# Designing a nanobody against quinol monooxygenase YgiN

The starting design was a 119-residue nanobody set against a mostly helical face of quinol monooxygenase YgiN from Desulfocapsaceae. All structures and binding outcomes described here were computed, not measured.

Target sequence: MTENNASEHTTAITVLWEYIVRDGYLDQFLQAYASDGTWAELFRKHPGYLKTELIRDSSNPNRFITIDHWVSLPAYSTMKHLSRNEYKSMDEHCEKFTVDENYIGVFAQLTDRQQP

Starting nanobody: QVQLQESGGGLVQAGGSLRLSCAASGSNFEYLTMGWYRQAPGKLRELVAAIMAFDVTDYADSVKGRFTISRDNAKNTVYLQMNSLKAEDTAVYYCNAYDILGPRGAEYWGQGTQVTVSS

Folding the sequences together gives this model.
């Protein structure tokens, strides 16, 4: 008997955050949140991190979204557990770069389309 | 808001076994990272064992092979089976919950349960 598990814990996920950047802090924000930034460096230490994308609102130049890609929810969960203190310290440091930080959520990649 | 209640502590002879339980309420249990920490007098609180949302586990080196963490999602309860107990295991044991799906990793602690290992 084989265990074939295509559930959420074996499917790639993305984590999305929204930011409104504080005037005068764009360069510091980019150094932390860009795809090669300080947050990405933290995540890259952990198995299962894939990449970070930073995207900018075309209509509001101070509004950004980060999209963090992980191979699975367990990989992301493990990173948050193991890095709990460092994550908190970095988050507190970075709060001054933004006027608003909105957690959008964790999203699972949908599996292939259902066959009729 | 998650509330945690530990039970199962007590006095046990060295070499013996205890099973700790932590009942969680007020949250979606299967997505919490549940853990046990312990603190002996005069020492810092330290991780003993954790179980992540999909049964991935983490153990302190000092307890590997002797302690087993598990969870029962139907009962919203996490367990710590402690075997081959040593005097060094004497401490207050605290249940911890960490919500990985919420913003900024909301964290919750129980009140603690005393484990005392005698010779």
């Amino acid at each position: 008997m084989t265990e074939n598990n295509a559930s959420e814990h074996t499917t790639a996920i993305t984590v999305l955050w929204e930011y409104i950047v504080r005037d005068g802090y764009l360069d510091q924000f980019l150094q932390a949140y860009a795809s090669d930034g300080t947050w990405a460096e933290l995540f890259r230490k952990h198995p299962g991190y894939l990449k970070t994308e930073l995207i900018r609102d075309s209509s509001n130049p101070n509004r950004f979204i980060t999209i963090d890609h992980w191979v699975s929810l367990p990989a992301y969960s493990t990173m948050k557990h193991l890095s709990r203190n460092e994550y908190k310290s970095m988050d507190e440091h970075c709060e001054k770069f933004t006027v608003d930080e909105n957690y959008i959520g964790v999203f699972a990649q949908l599996t292939d389309r259902q066959q009729p | 808001q998650v509330q945690l209640q530990e039970s199962g502590g007590g006095l046990v002879q060295a070499g013996g076994s205890l099973r700790l339980s932590c009942a969680a309420s007020g949250s979606n249990f299967e997505y919490l990272t549940m853990g046990w920490y312990r603190q002996a007098p005069g020492k810092l609180r330290e991780l003993v064992a954790a179980i992540m949302a999909f049964d991935v586990t983490d153990y302190a080196d000092s307890v590997k092979g002797r302690f087993t963490i598990s969870r029962d999602n139907a009962k919203n309860t996490v367990y710590l089976q402690m075997n081959s107990l040593k005097a060094e295991d004497t401490a207050v044991y605290y249940c911890n919950a960490y919500d990985i799906l919420g913003p900024r990793g909301a964290e919750y602690w129980g009140q603690g349960t005393q484990v005392t290992v005698s010779s």

Numbering runs sequentially along each chain, not by an antibody scheme. The binder's Leu47 (framework), Met52 and Asp58 (CDR2) gathered around target His81, while its Tyr31 (CDR1) and Phe54 (CDR2) lay against target Leu73. In CDR3, Asn96, Tyr98 and Glu107 met target Arg84, and Arg104 formed salt bridges with target Asp91 and Glu101. Each variant was compared with the best design so far, called the reference.

1. What Ala53→Leu/Ile100→Val did to predicted binding was improve it. In CDR2, Ala53 had only grazed target Ser77, whereas leucine packed against it and target Leu73. In CDR3, valine kept isoleucine's contact with target Ser77 and added Tyr76. Fuller nonpolar packing probably helped, though neither change was tested alone. Both were carried forward.

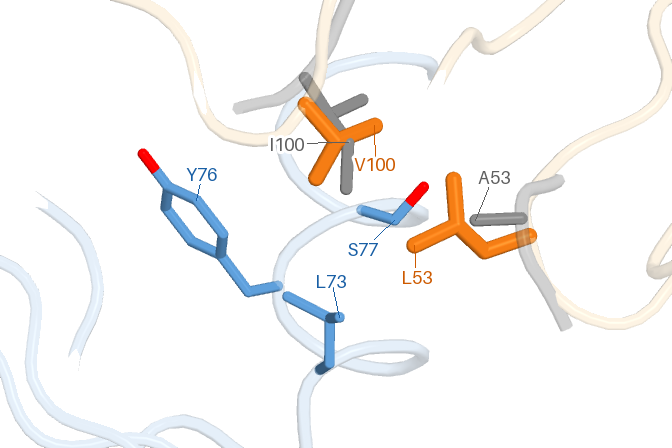
Ala53→Leu/Ile100→Val near target Leu73, Tyr76 and Ser77, with old side chains gray, new ones orange and target residues blue. These views use one predicted model apiece and draw its polar contacts as dashes; the discussion ignores those that don't recur across predictions.

2. When Asp99→Pro was modeled, the complex was stabilized. The CDR3 aspartate had hardly reached target Lys80, but now the backbones of binder Pro99 and Val100 both hydrogen-bonded to it. Proline restricts backbone motion and may have held the loop in a suitable shape. This variant became the reference.

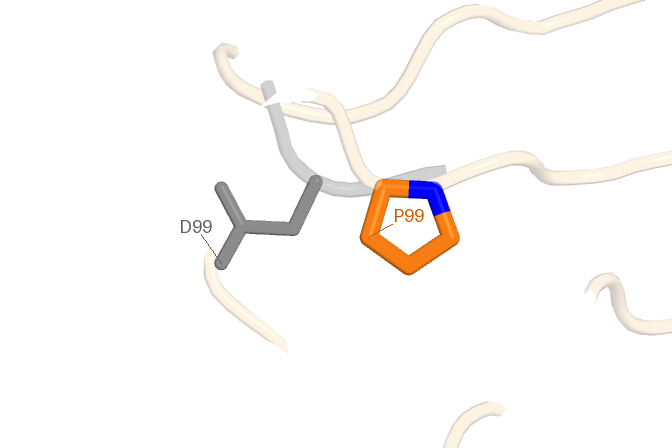
Asp99→Pro, with no target residue close enough to be drawn.

3. Introduced into the binder, Val100→Ile/Glu107→Arg gave a predicted affinity that was conserved. Isoleucine reached target Leu73 but lost the backbone bond to Lys80. Arginine traded glutamate's salt bridges with target Arg84 and Lys88 for a hydrogen bond to the Arg84 backbone. Gains and losses may have balanced, and the reference stood.

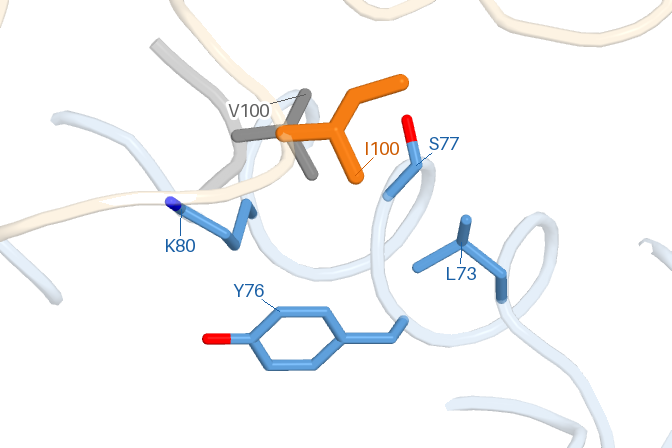
Val100→Ile beside target Leu73, Tyr76, Ser77 and Lys80.

4. Owing to Tyr98→Glu/Pro103→Arg, the modeled complex weakened. Binder Tyr98 had rested on target Lys80 and Arg84, where glutamate found no lasting contact. Further along CDR3, Pro103 had packed against target Tyr103, whereas arginine only brushed target Trp17. This pair alone could not show which loss mattered, and neither change was kept.

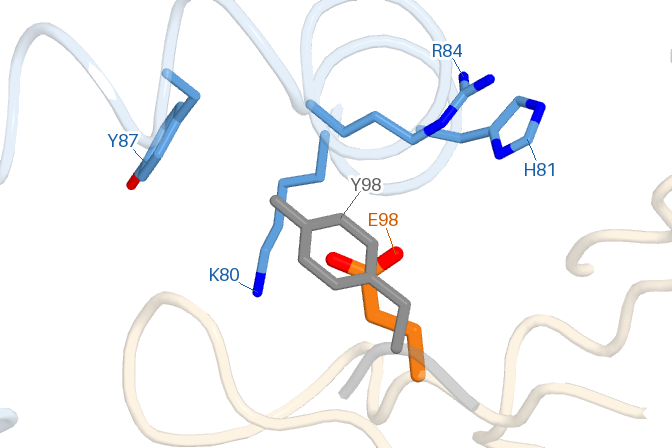
Tyr98→Glu beside target Lys80, His81, Arg84 and Tyr87.

5. The Thr33→Val/Asp58→Tyr variant was predicted to be a far worse binder than the reference. Thr33 in CDR1 had lightly touched target Ser77, His81 and Arg84, and binder Asp58 had hydrogen-bonded to that histidine. The variant could not be placed reliably, so its contacts were unknown. Losing the aspartate's bond was one plausible cause, and the pair was dropped.

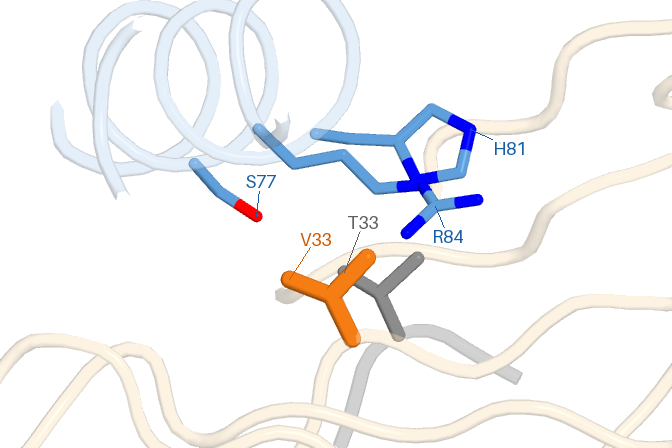
Thr33→Val near target Ser77, His81 and Arg84.

6. The effect of Val56→Ile/Arg104→Pro on computed binding was to improve it. Position 56 in CDR2 stayed at the fringe of the interface. Binder Arg104 gave up target Trp17 and both salt bridges, and proline settled against target Lys80 and Tyr87 instead. A stiffer, closely packed loop may have outweighed the charge pairs, although the changes were not separated. Both entered the reference.

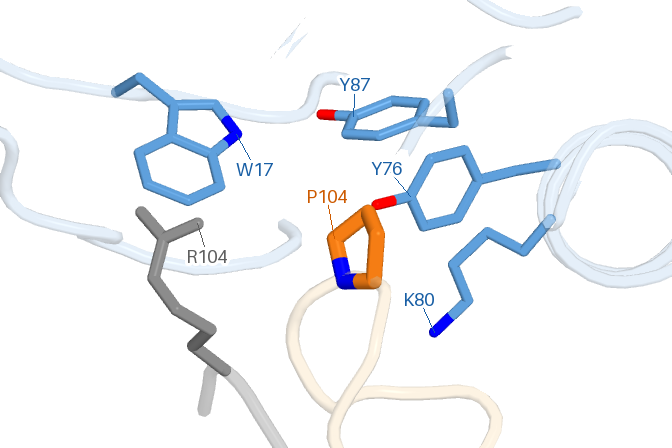
Arg104→Pro, with the old binder laid onto the new pose, near target Trp17, Tyr76, Lys80 and Tyr87.

7. Once introduced, Ala50→Asn/Pro103→Ile left the expected affinity severely compromised. Ala50 in CDR2 had sat against target His81, and binder Pro103 against target Trp17 and Tyr103. No dependable arrangement emerged for the variant, so crowding at the histidine or loss of the proline's shape remained conjecture. The reference was retained.

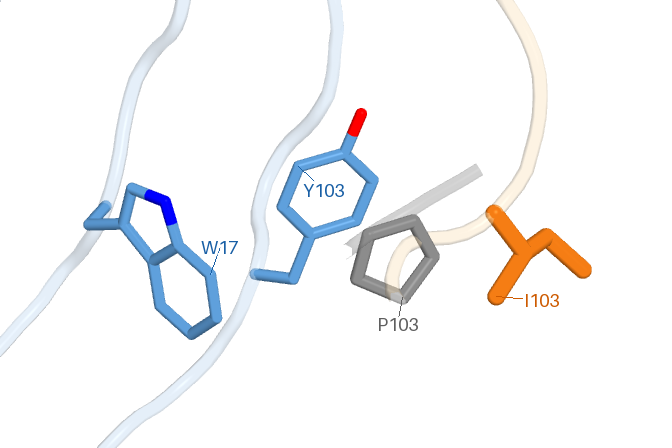
Pro103→Ile, with the variant laid onto the earlier pose, near target Trp17 and Tyr103.

8. When Asp58→Thr was modeled, the complex was greatly destabilized. Aspartate had both packed against target His81 and hydrogen-bonded to it, while threonine merely skimmed His81 and Leu82. This single change suggested that the histidine needed a partner with the carboxylate's reach or charge. The binder kept Asp58.

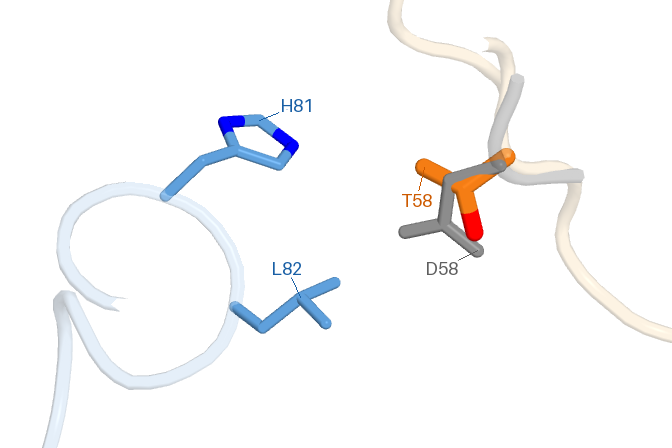
Asp58→Thr beside target His81 and Leu82.

9. Owing to Asn96→Trp/Pro104→Met, the predicted complex weakened sharply. Tryptophan packed against target His81 and Arg84, where asparagine had by now only grazed the latter. Methionine kept proline's partners and added target Arg84. However, binder Ala50, Leu53 and Tyr98 lost contact with target His81, Pro74 and Arg84, respectively, so the added bulk may have disturbed the wider fit. Both changes were discarded.

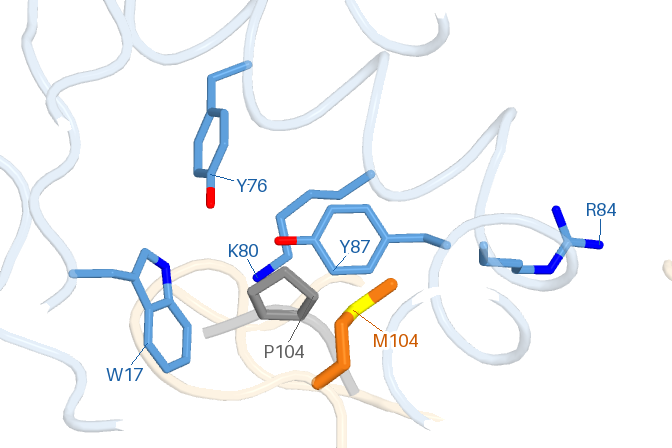
Pro104→Met among target Trp17, Tyr76, Lys80, Arg84 and Tyr87.

10. The Ala50→Thr/Tyr98→Trp variant was, by prediction, a far worse binder than the reference. Both changes enlarged side chains that faced the target, alanine at its His81 and tyrosine at its Lys80 and Arg84. With no trustworthy placement, contacts could not explain the result. Still, both pairs that enlarged binder Ala50 had fared very badly, hinting at little room there. The reference stood.

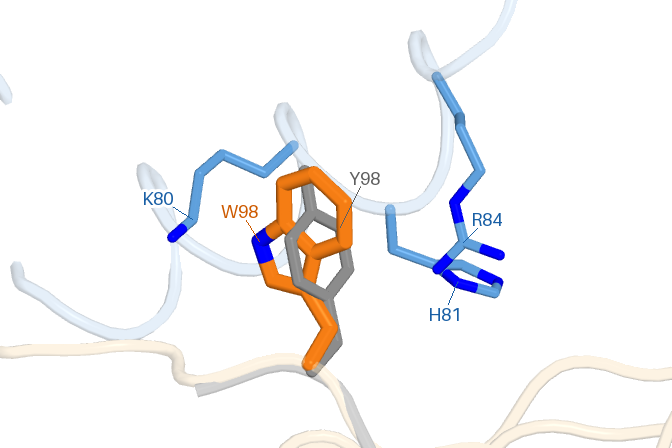
Tyr98→Trp, with the variant laid onto the earlier pose, near target Lys80, His81 and Arg84.

11. What Pro103→Lys did to predicted binding was reduce it. Lysine kept the contact with target Trp17 and gained a salt bridge to target Glu101, but lost target Tyr103. Binder Tyr31, Ala50 and Leu53 also lost contacts. Proline's fit against two aromatic rings seemed more valuable than a charge pair, consistent with variants 4 and 7, and it was retained.

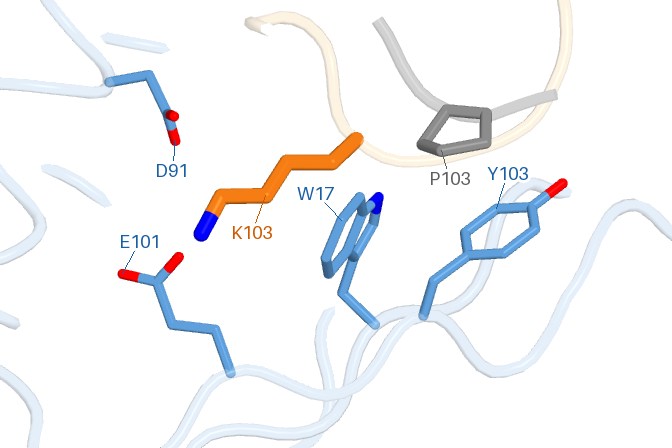
Pro103→Lys near target Trp17, Asp91, Glu101 and Tyr103.

12. When Tyr98→Glu was modeled alone, the complex was essentially unaffected. Tyrosine's packing against target Lys80 and Arg84 shrank to a faint touch on Lys80, perhaps offset by attraction between the acid and these basic residues. This pointed to Pro103→Arg as the likelier liability in variant 4, although the reference had since changed. Tyrosine stayed.

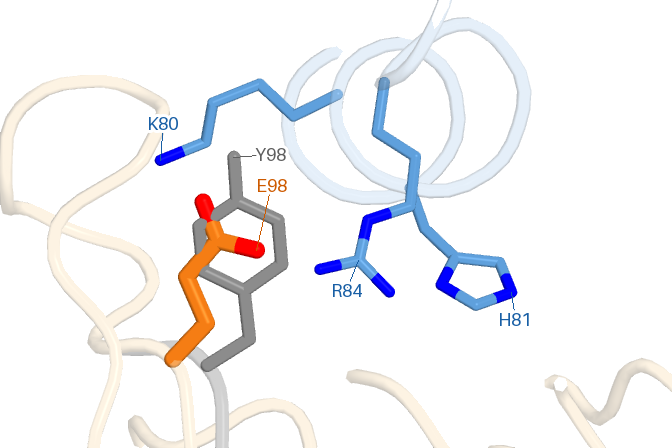
Tyr98→Glu beside target Lys80, His81 and Arg84.

13. Introduced together, Asn96→Asp/Tyr98→Asp gave a computed affinity close to that of the reference. Asparagine's light touch on target Arg84 and tyrosine's packing disappeared, and neither aspartate held a steady contact. Binder Glu107 also lost its salt bridge to target Arg84. Either these contacts were dispensable or the added negative charge compensated at a distance. The reference was unchanged.

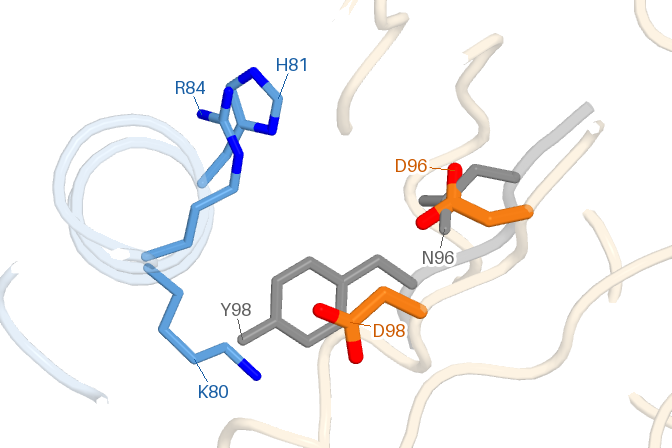
Asn96→Asp/Tyr98→Asp near target Lys80, His81 and Arg84.

14. Owing to Tyr31→Trp, the modeled complex weakened. Tyrosine had hydrogen-bonded to target His9 and packed against His9 and Leu73, of which tryptophan kept only Leu73. Binder Leu101 also lost its backbone bond to target Tyr103. The larger ring, lacking a hydroxyl, apparently suited this site less well and was not adopted.

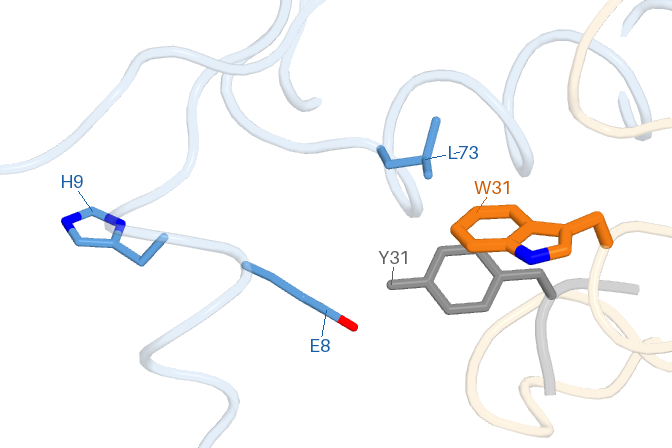
Tyr31→Trp beside target Glu8, His9 and Leu73.

15. The Met52→Pro variant was expected to be a worse binder than the reference. Proline preserved methionine's contacts with target Thr78 and His81 and added packing and a backbone bond to Ser77, so local contacts did not explain the decline. In CDR3, however, Leu101 let go of target Leu73 and Tyr103, suggesting that the binder sat differently. Methionine was kept.

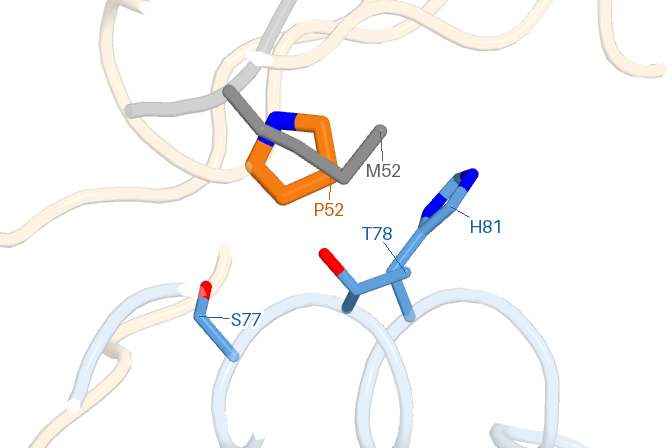
Met52→Pro beside target Ser77, Thr78 and His81.

16. The effect of Phe54→Gly/Gly102→Ala on predicted binding was to improve it. Phenylalanine had packed against target His9 and Pro74, while glycine scarcely reached Pro74. In CDR3, alanine kept the backbone bond to target Lys80 but not the one to Tyr103. Meanwhile, binder Tyr31 gained a hydrogen bond to target Glu8, and binder Leu53 packed against target Ser77. Removing the ring may have let neighbors settle, or alanine may have steadied the loop. Both changes were carried forward.

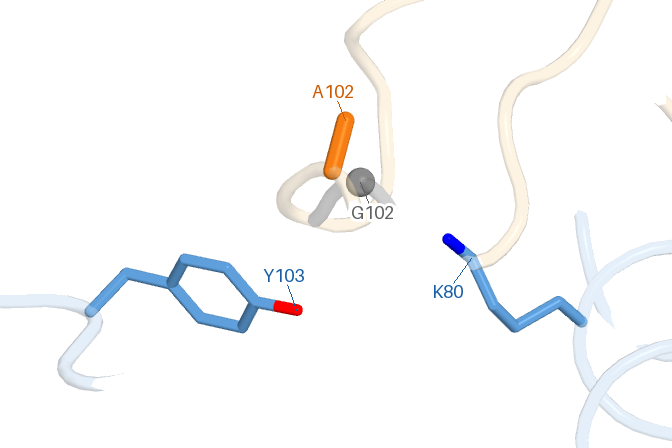
Gly102→Ala near target Lys80 and Tyr103.

17. When Tyr31→Glu/Glu107→Tyr was modeled, the complex was strongly destabilized. Binder position 31 lost its hold on target Glu8 and Leu73, possibly through repulsion between the two glutamates. At binder position 107, the salt bridge to target Arg84 became a glancing contact, and binder Asn96 and Tyr98 also lost that arginine. Variants 3 and 13 had tolerated losing the bridge, which cast suspicion on Tyr31→Glu without isolating it. Neither change was kept.

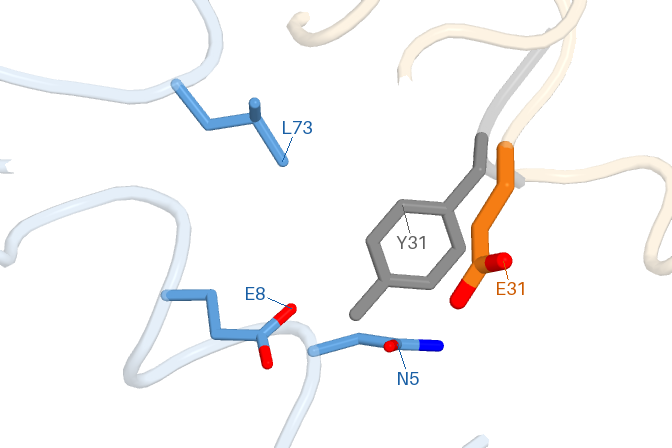
Tyr31→Glu near target Asn5, Glu8 and Leu73.

The best design was variant 16, carrying Ala53→Leu/Phe54→Gly/Val56→Ile/Asp99→Pro/Ile100→Val/Gly102→Ala/Arg104→Pro. It was predicted to bind far better than the start, and its interface was modeled with confidence.

Final nanobody: QVQLQESGGGLVQAGGSLRLSCAASGSNFEYLTMGWYRQAPGKLRELVAAIMLGDITDYADSVKGRFTISRDNAKNTVYLQMNSLKAEDTAVYYCNAYPVLAPPGAEYWGQGTQVTVSS

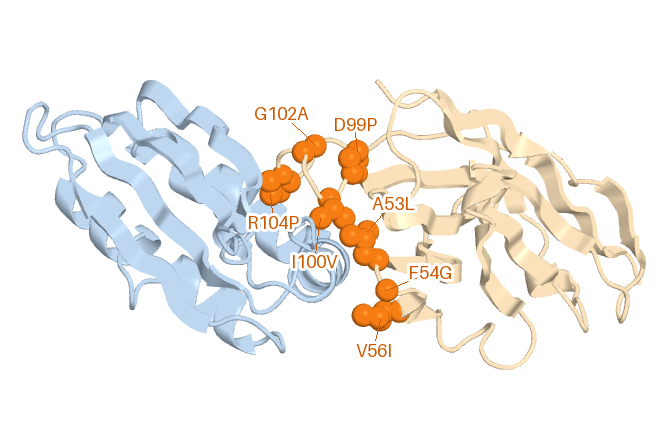
The whole final complex, with the target pale blue, the binder pale orange and side chains that differ from the start as orange spheres.

Against this target, the predictions favored a close fit around its His81, supplied by the binder's Leu47, a small Ala50, a flexible Met52 and especially a hydrogen-bonding Asp58. Near target Leu73 and Ser77, they favored the binder's aliphatic Leu53 and Val100, together with Tyr31, which offered both a ring and a hydroxyl. Binder position 54 needed no aromatic ring.

In CDR3, the preferred design used compact residues. The backbones of Pro99, Val100 and Ala102 bonded to target Lys80, and that of binder Leu101 to target Tyr103, while binder Pro103 and Pro104 covered target Trp17, Tyr103 and Tyr87. Binder positions 96, 98 and 107, around target Arg84, tolerated several charged replacements.

The predictions argued against replacing the binder's Asp58, Tyr31 or Pro103, and against proline at its position 52. On the weaker evidence of paired changes, they also disfavored enlarging binder position 50 or placing tryptophan at 96 or 98. An extra salt bridge or a larger side chain generally did not pay when it came at the cost of packing elsewhere.